Designing a minibinder for a winged helix-turn-helix protein

The target is a winged helix-turn-helix domain-containing protein from Rhodocyclales.

Target sequence: MSAQVTFEARQAPADSAYPRCSSVKGRVLAALLRGESITHLDCWRRFSSSRLSHHIYMLRAVGWPIDCTEEPVPTSDGRTAIIGRYSLPQSAIGEAGEGGQRYAGLLL

Starting minibinder: EYLLYAIFYALDKGTREAAEEAYRVARERGDEEAARIMRERIRAGMGFKDERALERFYDSLDELIRRLMRERAQ

Here is the predicted structure of the unmutated complex.
Amino acid sequence: MSAQVTFEARQAPADSAYPRCSSVKGRVLAALLRGESITHLDCWRRFSSSRLSHHIYMLRAVGWPIDCTEEPVPTSDGRTAIIGRYSLPQSAIGEAGEGGQRYAGLLL
Amino acid sequence: EYLLYAIFYALDKGTREAAEEAYRVARERGDEEAARIMRERIRAGMGFKDERALERFYDSLDELIRRLMRERAQ
């Protein structure tokens, strides 16, 4: 029986859930932490990336409880499309605390 | 324009139904490249087998989205 002091349970756990802030995935997270919502079109326009759903998947995998709401959008041919709009709930933004706010660029 | 949004929705939902809708719309427009890409997405419904296949899919998708965005701006 190896009785082991596993202090590492605190320092050895997963590294930061925050990507590099210069990466697209990081920029998406920063926007969400600022309380912004984002669609695929937003991601393409702001970050030149078609991979928003992949970025969201990766962020969810590290624990971010990102919501997606479906939004109807009329198109020029008279049909109604449905798009996904991603956001972080305010509780998750609050739980990220000052670290999250600094990452998002909201705190000095 | 509807095709662009249908593709985005298929990516968001990840369901066969959403990808099939995008495929149908691509066929309706005669957009063979979009149809091929959506068919590839449908066939990968349980996930791509390896990282290379996934990267090839996203590379093709990036090119398609770039083209569709350009067409939308006209």
């Amino acid at each position: 029986m190896s009785a082991q002091v596993t202090f590492e349970a605190r320092q050895a756990p997963a590294d930061s859930a925050y990507p590099r802030c210069s990466s697209v995935k990081g920029r998406v997270l920063a926007a969400l932490l600022r309380g912004e919502s984002i669609t695929h079109l937003d991601c393409w326009r702001r970050f030149s990336s078609s991979r928003l759903s992949h970025h969201i998947y990766m962020l969810r995998a590290v624990g971010w409880p990102i919501d997606c709401t479906e939004e109807p959008v009329p198109t020029s041919d008279g049909r109604t499309a449905i798009i996904g709009r991603y956001s972080l709930p305010q509780s998750a933004i609050g739980e990220a605390g000052e670290g999250g706010q600094r990452y998002a660029g909201l705190l000095l | 324009e509807y095709l662009l949004y249908a593709i985005f929705y298929a990516l968001d939902k990840g369901t066969r139904e959403a990808a099939e809708e995008a495929y149908r719309v691509a066929r309706e427009r005669g957009d063979e490249e979009a149809a091929r890409i959506m068919r590839e997405r449908i066939r990968a419904g349980m996930g791509f087998k390896d990282e290379r296949a996934l990267e090839r899919f996203y590379d093709s998708l990036d090119e398609l989205i770039r083209r569709l965005m350009r067409e939308r701006a006209q």

All structures here come from computer models, and their effects on binding are predicted rather than measured.

Is a change from arginine 72 to lysine in the binder worth pursuing? Arg72 sits near the target's Arg45, which is also positive. Not for binding, which is predicted to match that of the reference, the best design so far. Lysine keeps the like charges close, so any repulsion probably remains. The reference stands.

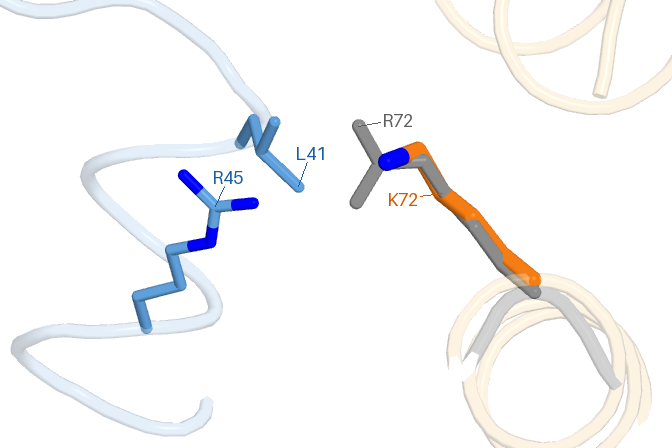
Arginine 72 (gray) to lysine (orange), with the target's Leu41 and Arg45 in blue. Each close-up shows one of several predicted models, with close polar atoms joined by dashes; the text follows the consensus of the predictions, so the two can differ.

Would aspartate 62 to isoleucine hurt binding? Asp62, in the binder's fourth helix, hydrogen-bonds to the target's Ser50 and forms a salt bridge with Arg51. Yes, it is predicted to hurt badly, and is dropped. The candidate has no reliable modelled placement, plausibly because isoleucine can make neither polar interaction.

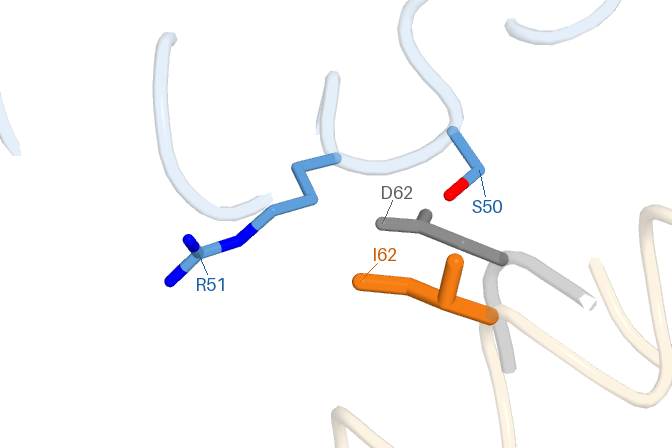
Aspartate 62 to isoleucine, with the target's Ser50 and Arg51.

Does arginine 66 to valine disrupt association? Arg66 rests against the target's Trp44. No, predicted association is essentially unaffected, and the reference stays. Valine still touches Trp44, suggesting that this contact needs no charge, although the binder's Tyr58 loses the target's His54.

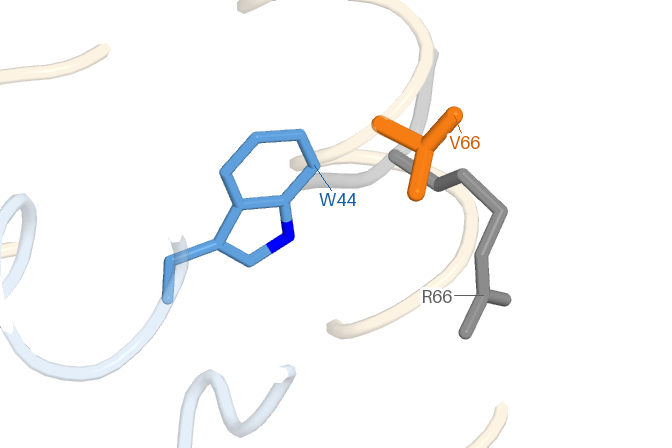
Arginine 66 to valine, with the target's Trp44.

Is glutamate 55 to aspartate worth pursuing? Glu55 forms a salt bridge with the target's Arg51. Yes, this candidate is predicted to bind better and becomes the reference. Asp55 keeps the bridge, while the binder's Asp59 and Asp62 lose theirs. Its Leu54 now meets the target's His54, Tyr58 meets Ser50, and Asp62 hydrogen-bonds to Ser50's backbone. The shorter acid may let the fourth helix settle closer.

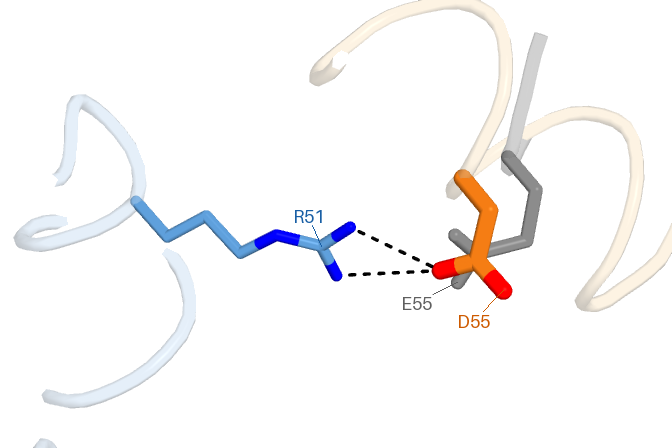
Glutamate 55 to aspartate, with the target's Arg51.

Would aspartate 12 to glycine weaken the binder's hold? Asp12, in the first helix, hydrogen-bonds to the target's His40, Tyr86 and Gly84 backbone, and lies against Tyr86. Yes, a large loss is predicted, so Asp12 stays. No trustworthy complex emerges. Glycine probably leaves a gap and may loosen the helix.

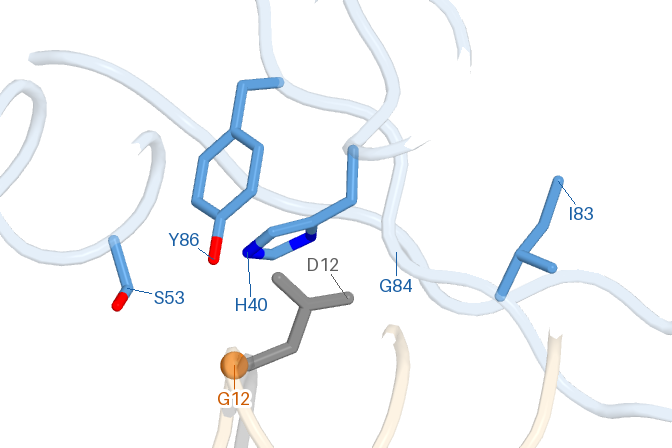
Aspartate 12 to glycine, with the target's His40, Gly84 and Tyr86.

Do arginine 41 to tyrosine and alanine 53 to glutamate together disrupt association? These binder residues, in the third and fourth helices, have no lasting contact with the target. No, association is predicted to improve, and both substitutions enter the reference. Neither new residue makes a steady contact, so contacts do not explain the gain, and neither can be credited alone.

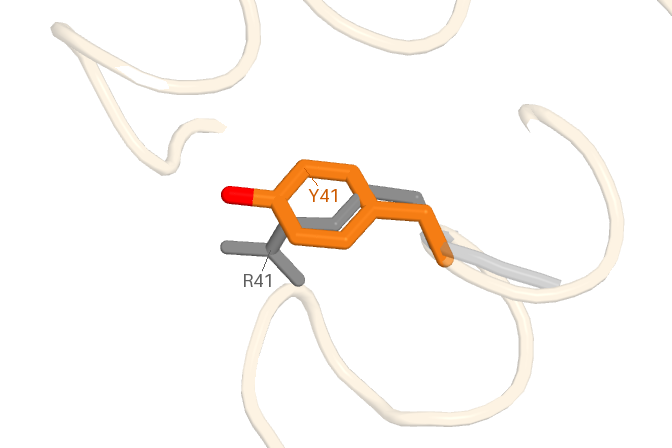
Arginine 41 to tyrosine, with no target residue near enough to draw.

Is leucine 11 to tyrosine worth pursuing? Leu11 touches the target's His40, and its backbone hydrogen-bonds to Ser53. No, predicted binding is much worse, and the candidate is discarded. Tyr11 reaches His40, Arg51 and Ser53. Despite some gains nearby, the binder loses Asp12's bond to Gly84, Leu54's contact with His54 and Asp55's salt bridge. The bulky ring may wedge the partners apart.

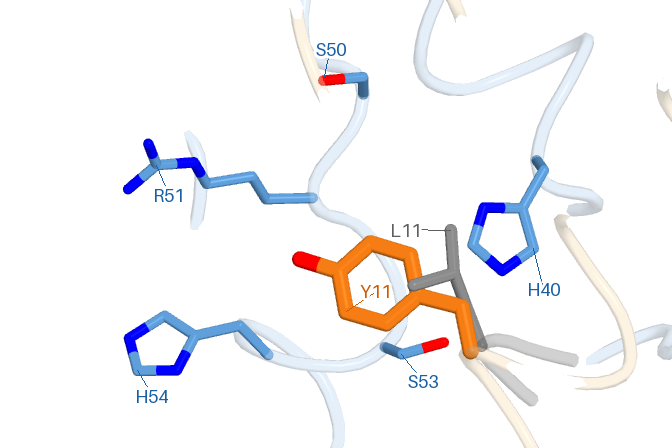
Leucine 11 to tyrosine, with the target's His40, Arg51 and Ser53.

Would leucine 54 to alanine hurt binding? Leu54 lies against the target's His54. Yes, it is predicted to hurt, so leucine remains. Alanine only grazes Arg51 and His54, and is probably too short to cover the histidine ring.

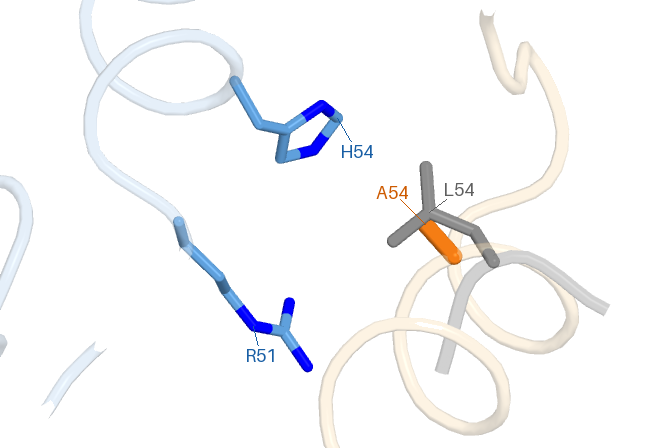
Leucine 54 to alanine, with the target's Arg51 and His54.

Does phenylalanine 8 to leucine disrupt association? Phe8, in the first helix, packs against the target's His40. Yes, modelled association weakens, and the reference holds. Leu8 touches both His40 and Leu41, and the binder's Tyr5 also reaches Leu41. These extra contacts apparently cannot replace a flat aromatic ring beside the histidine.

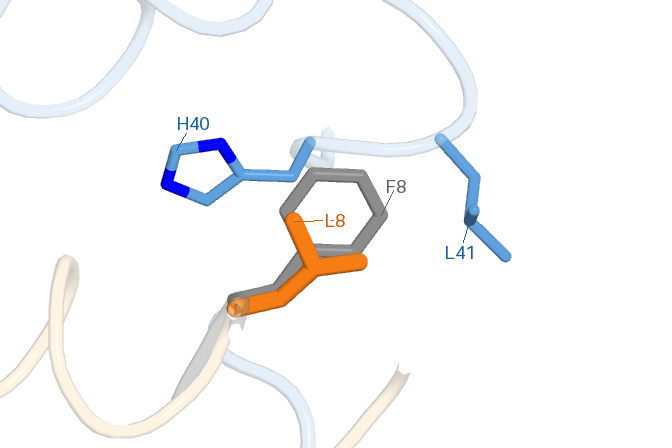
Phenylalanine 8 to leucine, with the target's His40 and Leu41.

Is it worth combining aspartate 12 to glutamate with aspartate 62 to methionine? Asp12 bonds to the target's His40, Gly84 and Tyr86, while Asp62 bonds to Ser50 and touches Trp44. No, the pair is predicted to bind far worse and is set aside. Glu12 merely rests on Tyr86, and Met62 on Trp44, Ser49 and Ser50. Losing both sets of hydrogen bonds, along with the binder's packing on His54, may be responsible, but the two substitutions cannot be separated.

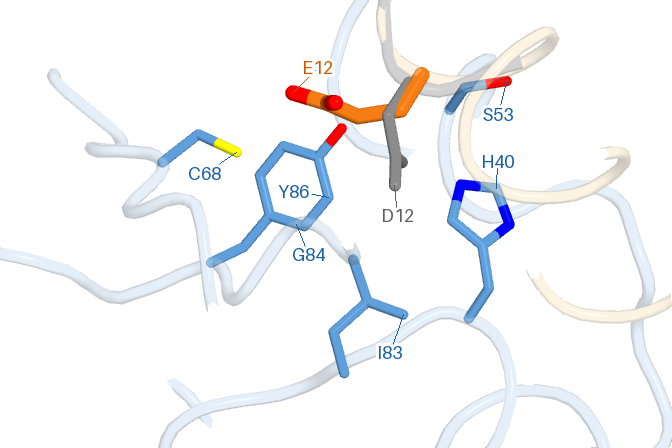
Aspartate 12 to glutamate, with the target's His40, Gly84 and Tyr86.

Would isoleucine 65 to phenylalanine hurt binding? Ile65 sits against the target's Trp44. Yes, weaker binding is expected, and isoleucine is kept. Phe65 retains Trp44 and adds Ser50, and the binder's Phe8 gains Leu41. The contacts offer no clear explanation, though the ring may be too large here.

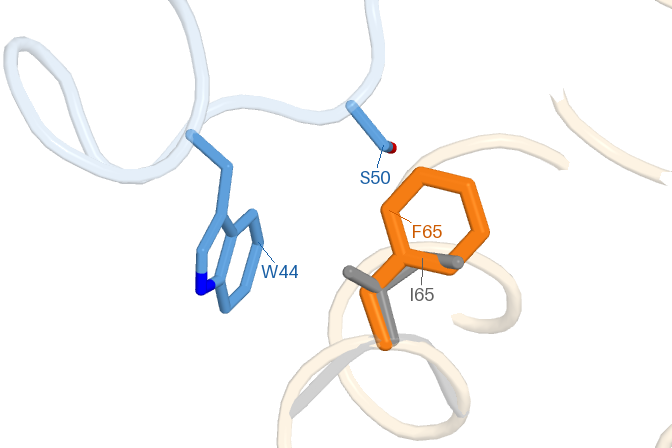
Isoleucine 65 to phenylalanine, with the target's Trp44 and Ser50.

Does aspartate 12 to leucine disrupt association? Asp12 still hydrogen-bonds to the target's His40, Gly84 and Tyr86. No, association is predicted to strengthen, making this candidate the reference. Leu12 packs against the same three residues. The binder's Phe8 gains Leu41, while Leu11 loses His40 and Tyr58 loses His54. Leucine probably fills the space glycine would leave empty, without the cost of stripping water from an acid.

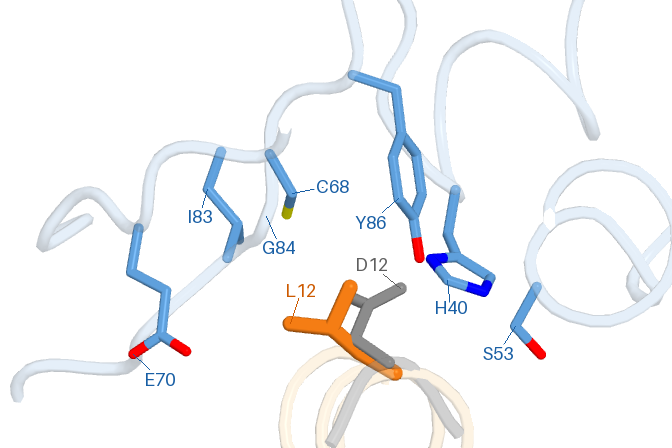
Aspartate 12 to leucine, with the target's His40, Gly84 and Tyr86.

Is glycine 47 to arginine worth pursuing? Gly47 lies in a binder loop with no persistent target contact. Not for binding, which is predicted to stay about the same, so the reference is unchanged. Arginine finds no steady partner either, which likely explains the result.

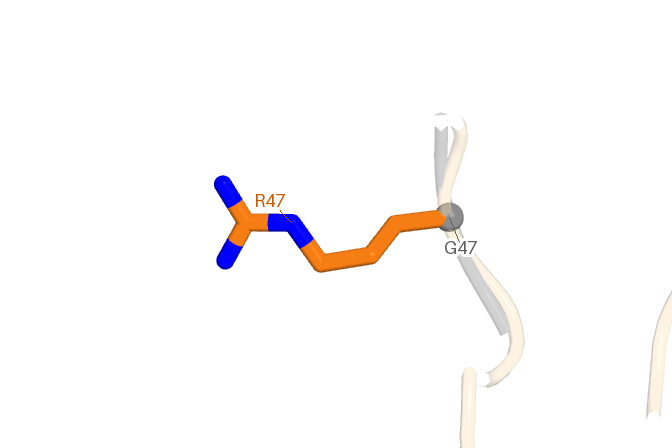
Glycine 47 to arginine, with no target residue near enough to draw.

Would leucine 54 to alanine hurt now that the reference carries Leu12? Leu54 still rests on the target's His54. Yes, the predicted loss is large this time, and leucine stays. Ala54 keeps no regular target contact, again suggesting that this position needs enough length to reach His54.

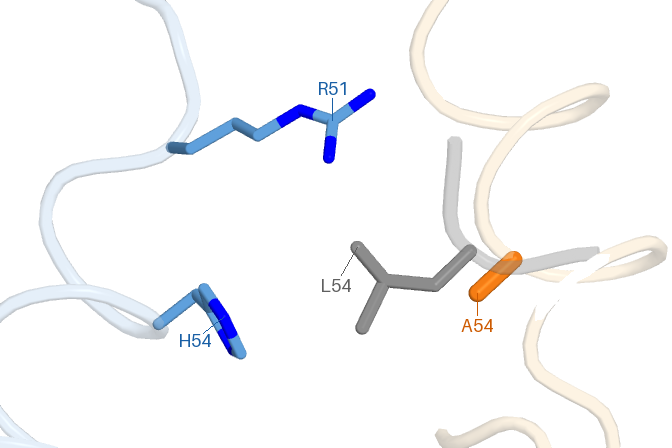
Leucine 54 to alanine, with the target's Arg51 and His54.

Does phenylalanine 8 to glutamine disrupt association? Phe8 now touches the target's His40 and Leu41. Yes, predicted association is weaker, and the candidate is not kept. Gln8 touches both residues, and the binder's Leu12 gains Cys68. Since polar glutamine and nonpolar leucine both fall short, the aromatic ring itself probably matters.

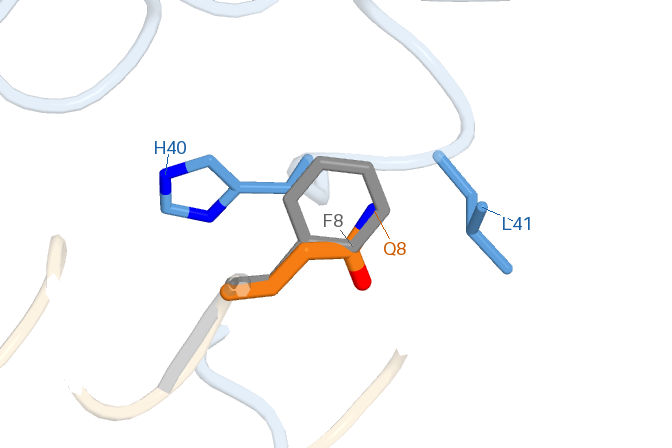
Phenylalanine 8 to glutamine, with the target's His40 and Leu41.

Is tyrosine 58 to glutamate worth pursuing? Tyr58 lies against the target's Ser50 and Arg51. No, it is predicted to bind much worse, and tyrosine is retained. Glu58 forms a salt bridge with Arg51, but the binder's Asp55 loses its own, Leu54 leaves His54 and Leu12 leaves His40. The new acid seems to compete for Arg51 while giving up the ring's broad packing.

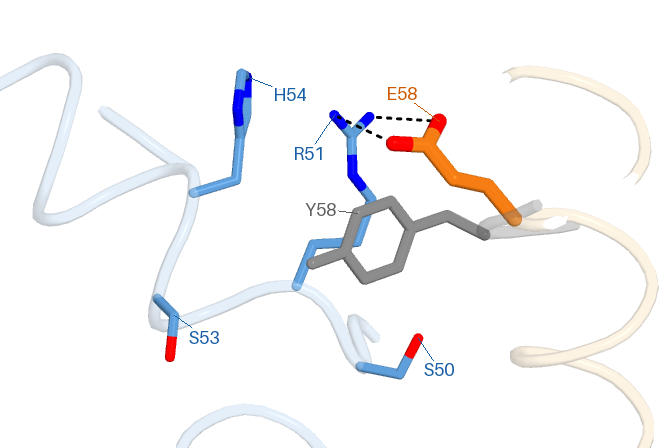
Tyrosine 58 to glutamate, with the target's Ser50, Arg51 and His54.

The best design carries aspartate 12 to leucine, arginine 41 to tyrosine, alanine 53 to glutamate and glutamate 55 to aspartate. It is predicted to bind far better than the start, with a confidently modelled interface.

Final minibinder: EYLLYAIFYALLKGTREAAEEAYRVARERGDEEAARIMREYIRAGMGFKDERELDRFYDSLDELIRRLMRERAQ

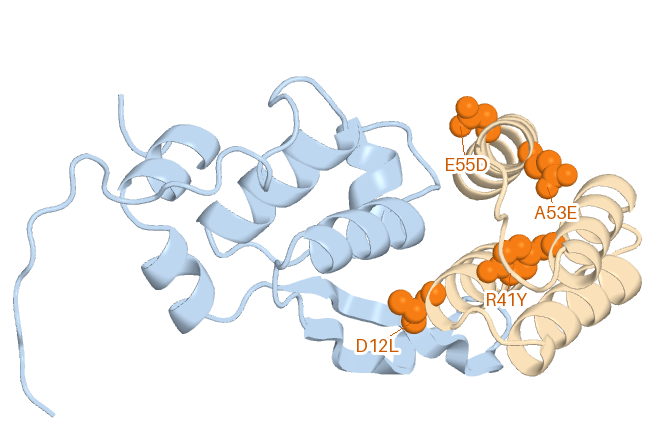
The final complex, with the target pale blue, the binder pale orange and the changed side chains as orange spheres.

The predictions favor a binder that grips this target with two helices. The first should offer an aromatic ring at position 8 for the target's His40 and Leu41, and leucine at 12 for His40, Gly84 and Tyr86, with leucine rather than tyrosine at 11. The binder's Tyr2, Tyr5, Tyr9 and Lys13 also meet the target's strands, but their importance is untested.

On the fourth helix, the predictions favor leucine at 54 for the target's His54, aspartate at 55 for Arg51, tyrosine at 58 for Ser50 and Arg51, aspartate at 62 for Ser50, and isoleucine at 65 for Trp44. Positions 47, 66 and 72 tolerate the substitutions tried, and Tyr41 and Glu53 are supported only as a pair. The changes to avoid are shrinking 12 or 54, putting rings at 11 or 65, removing them from 8 or 58, and making 62 nonpolar.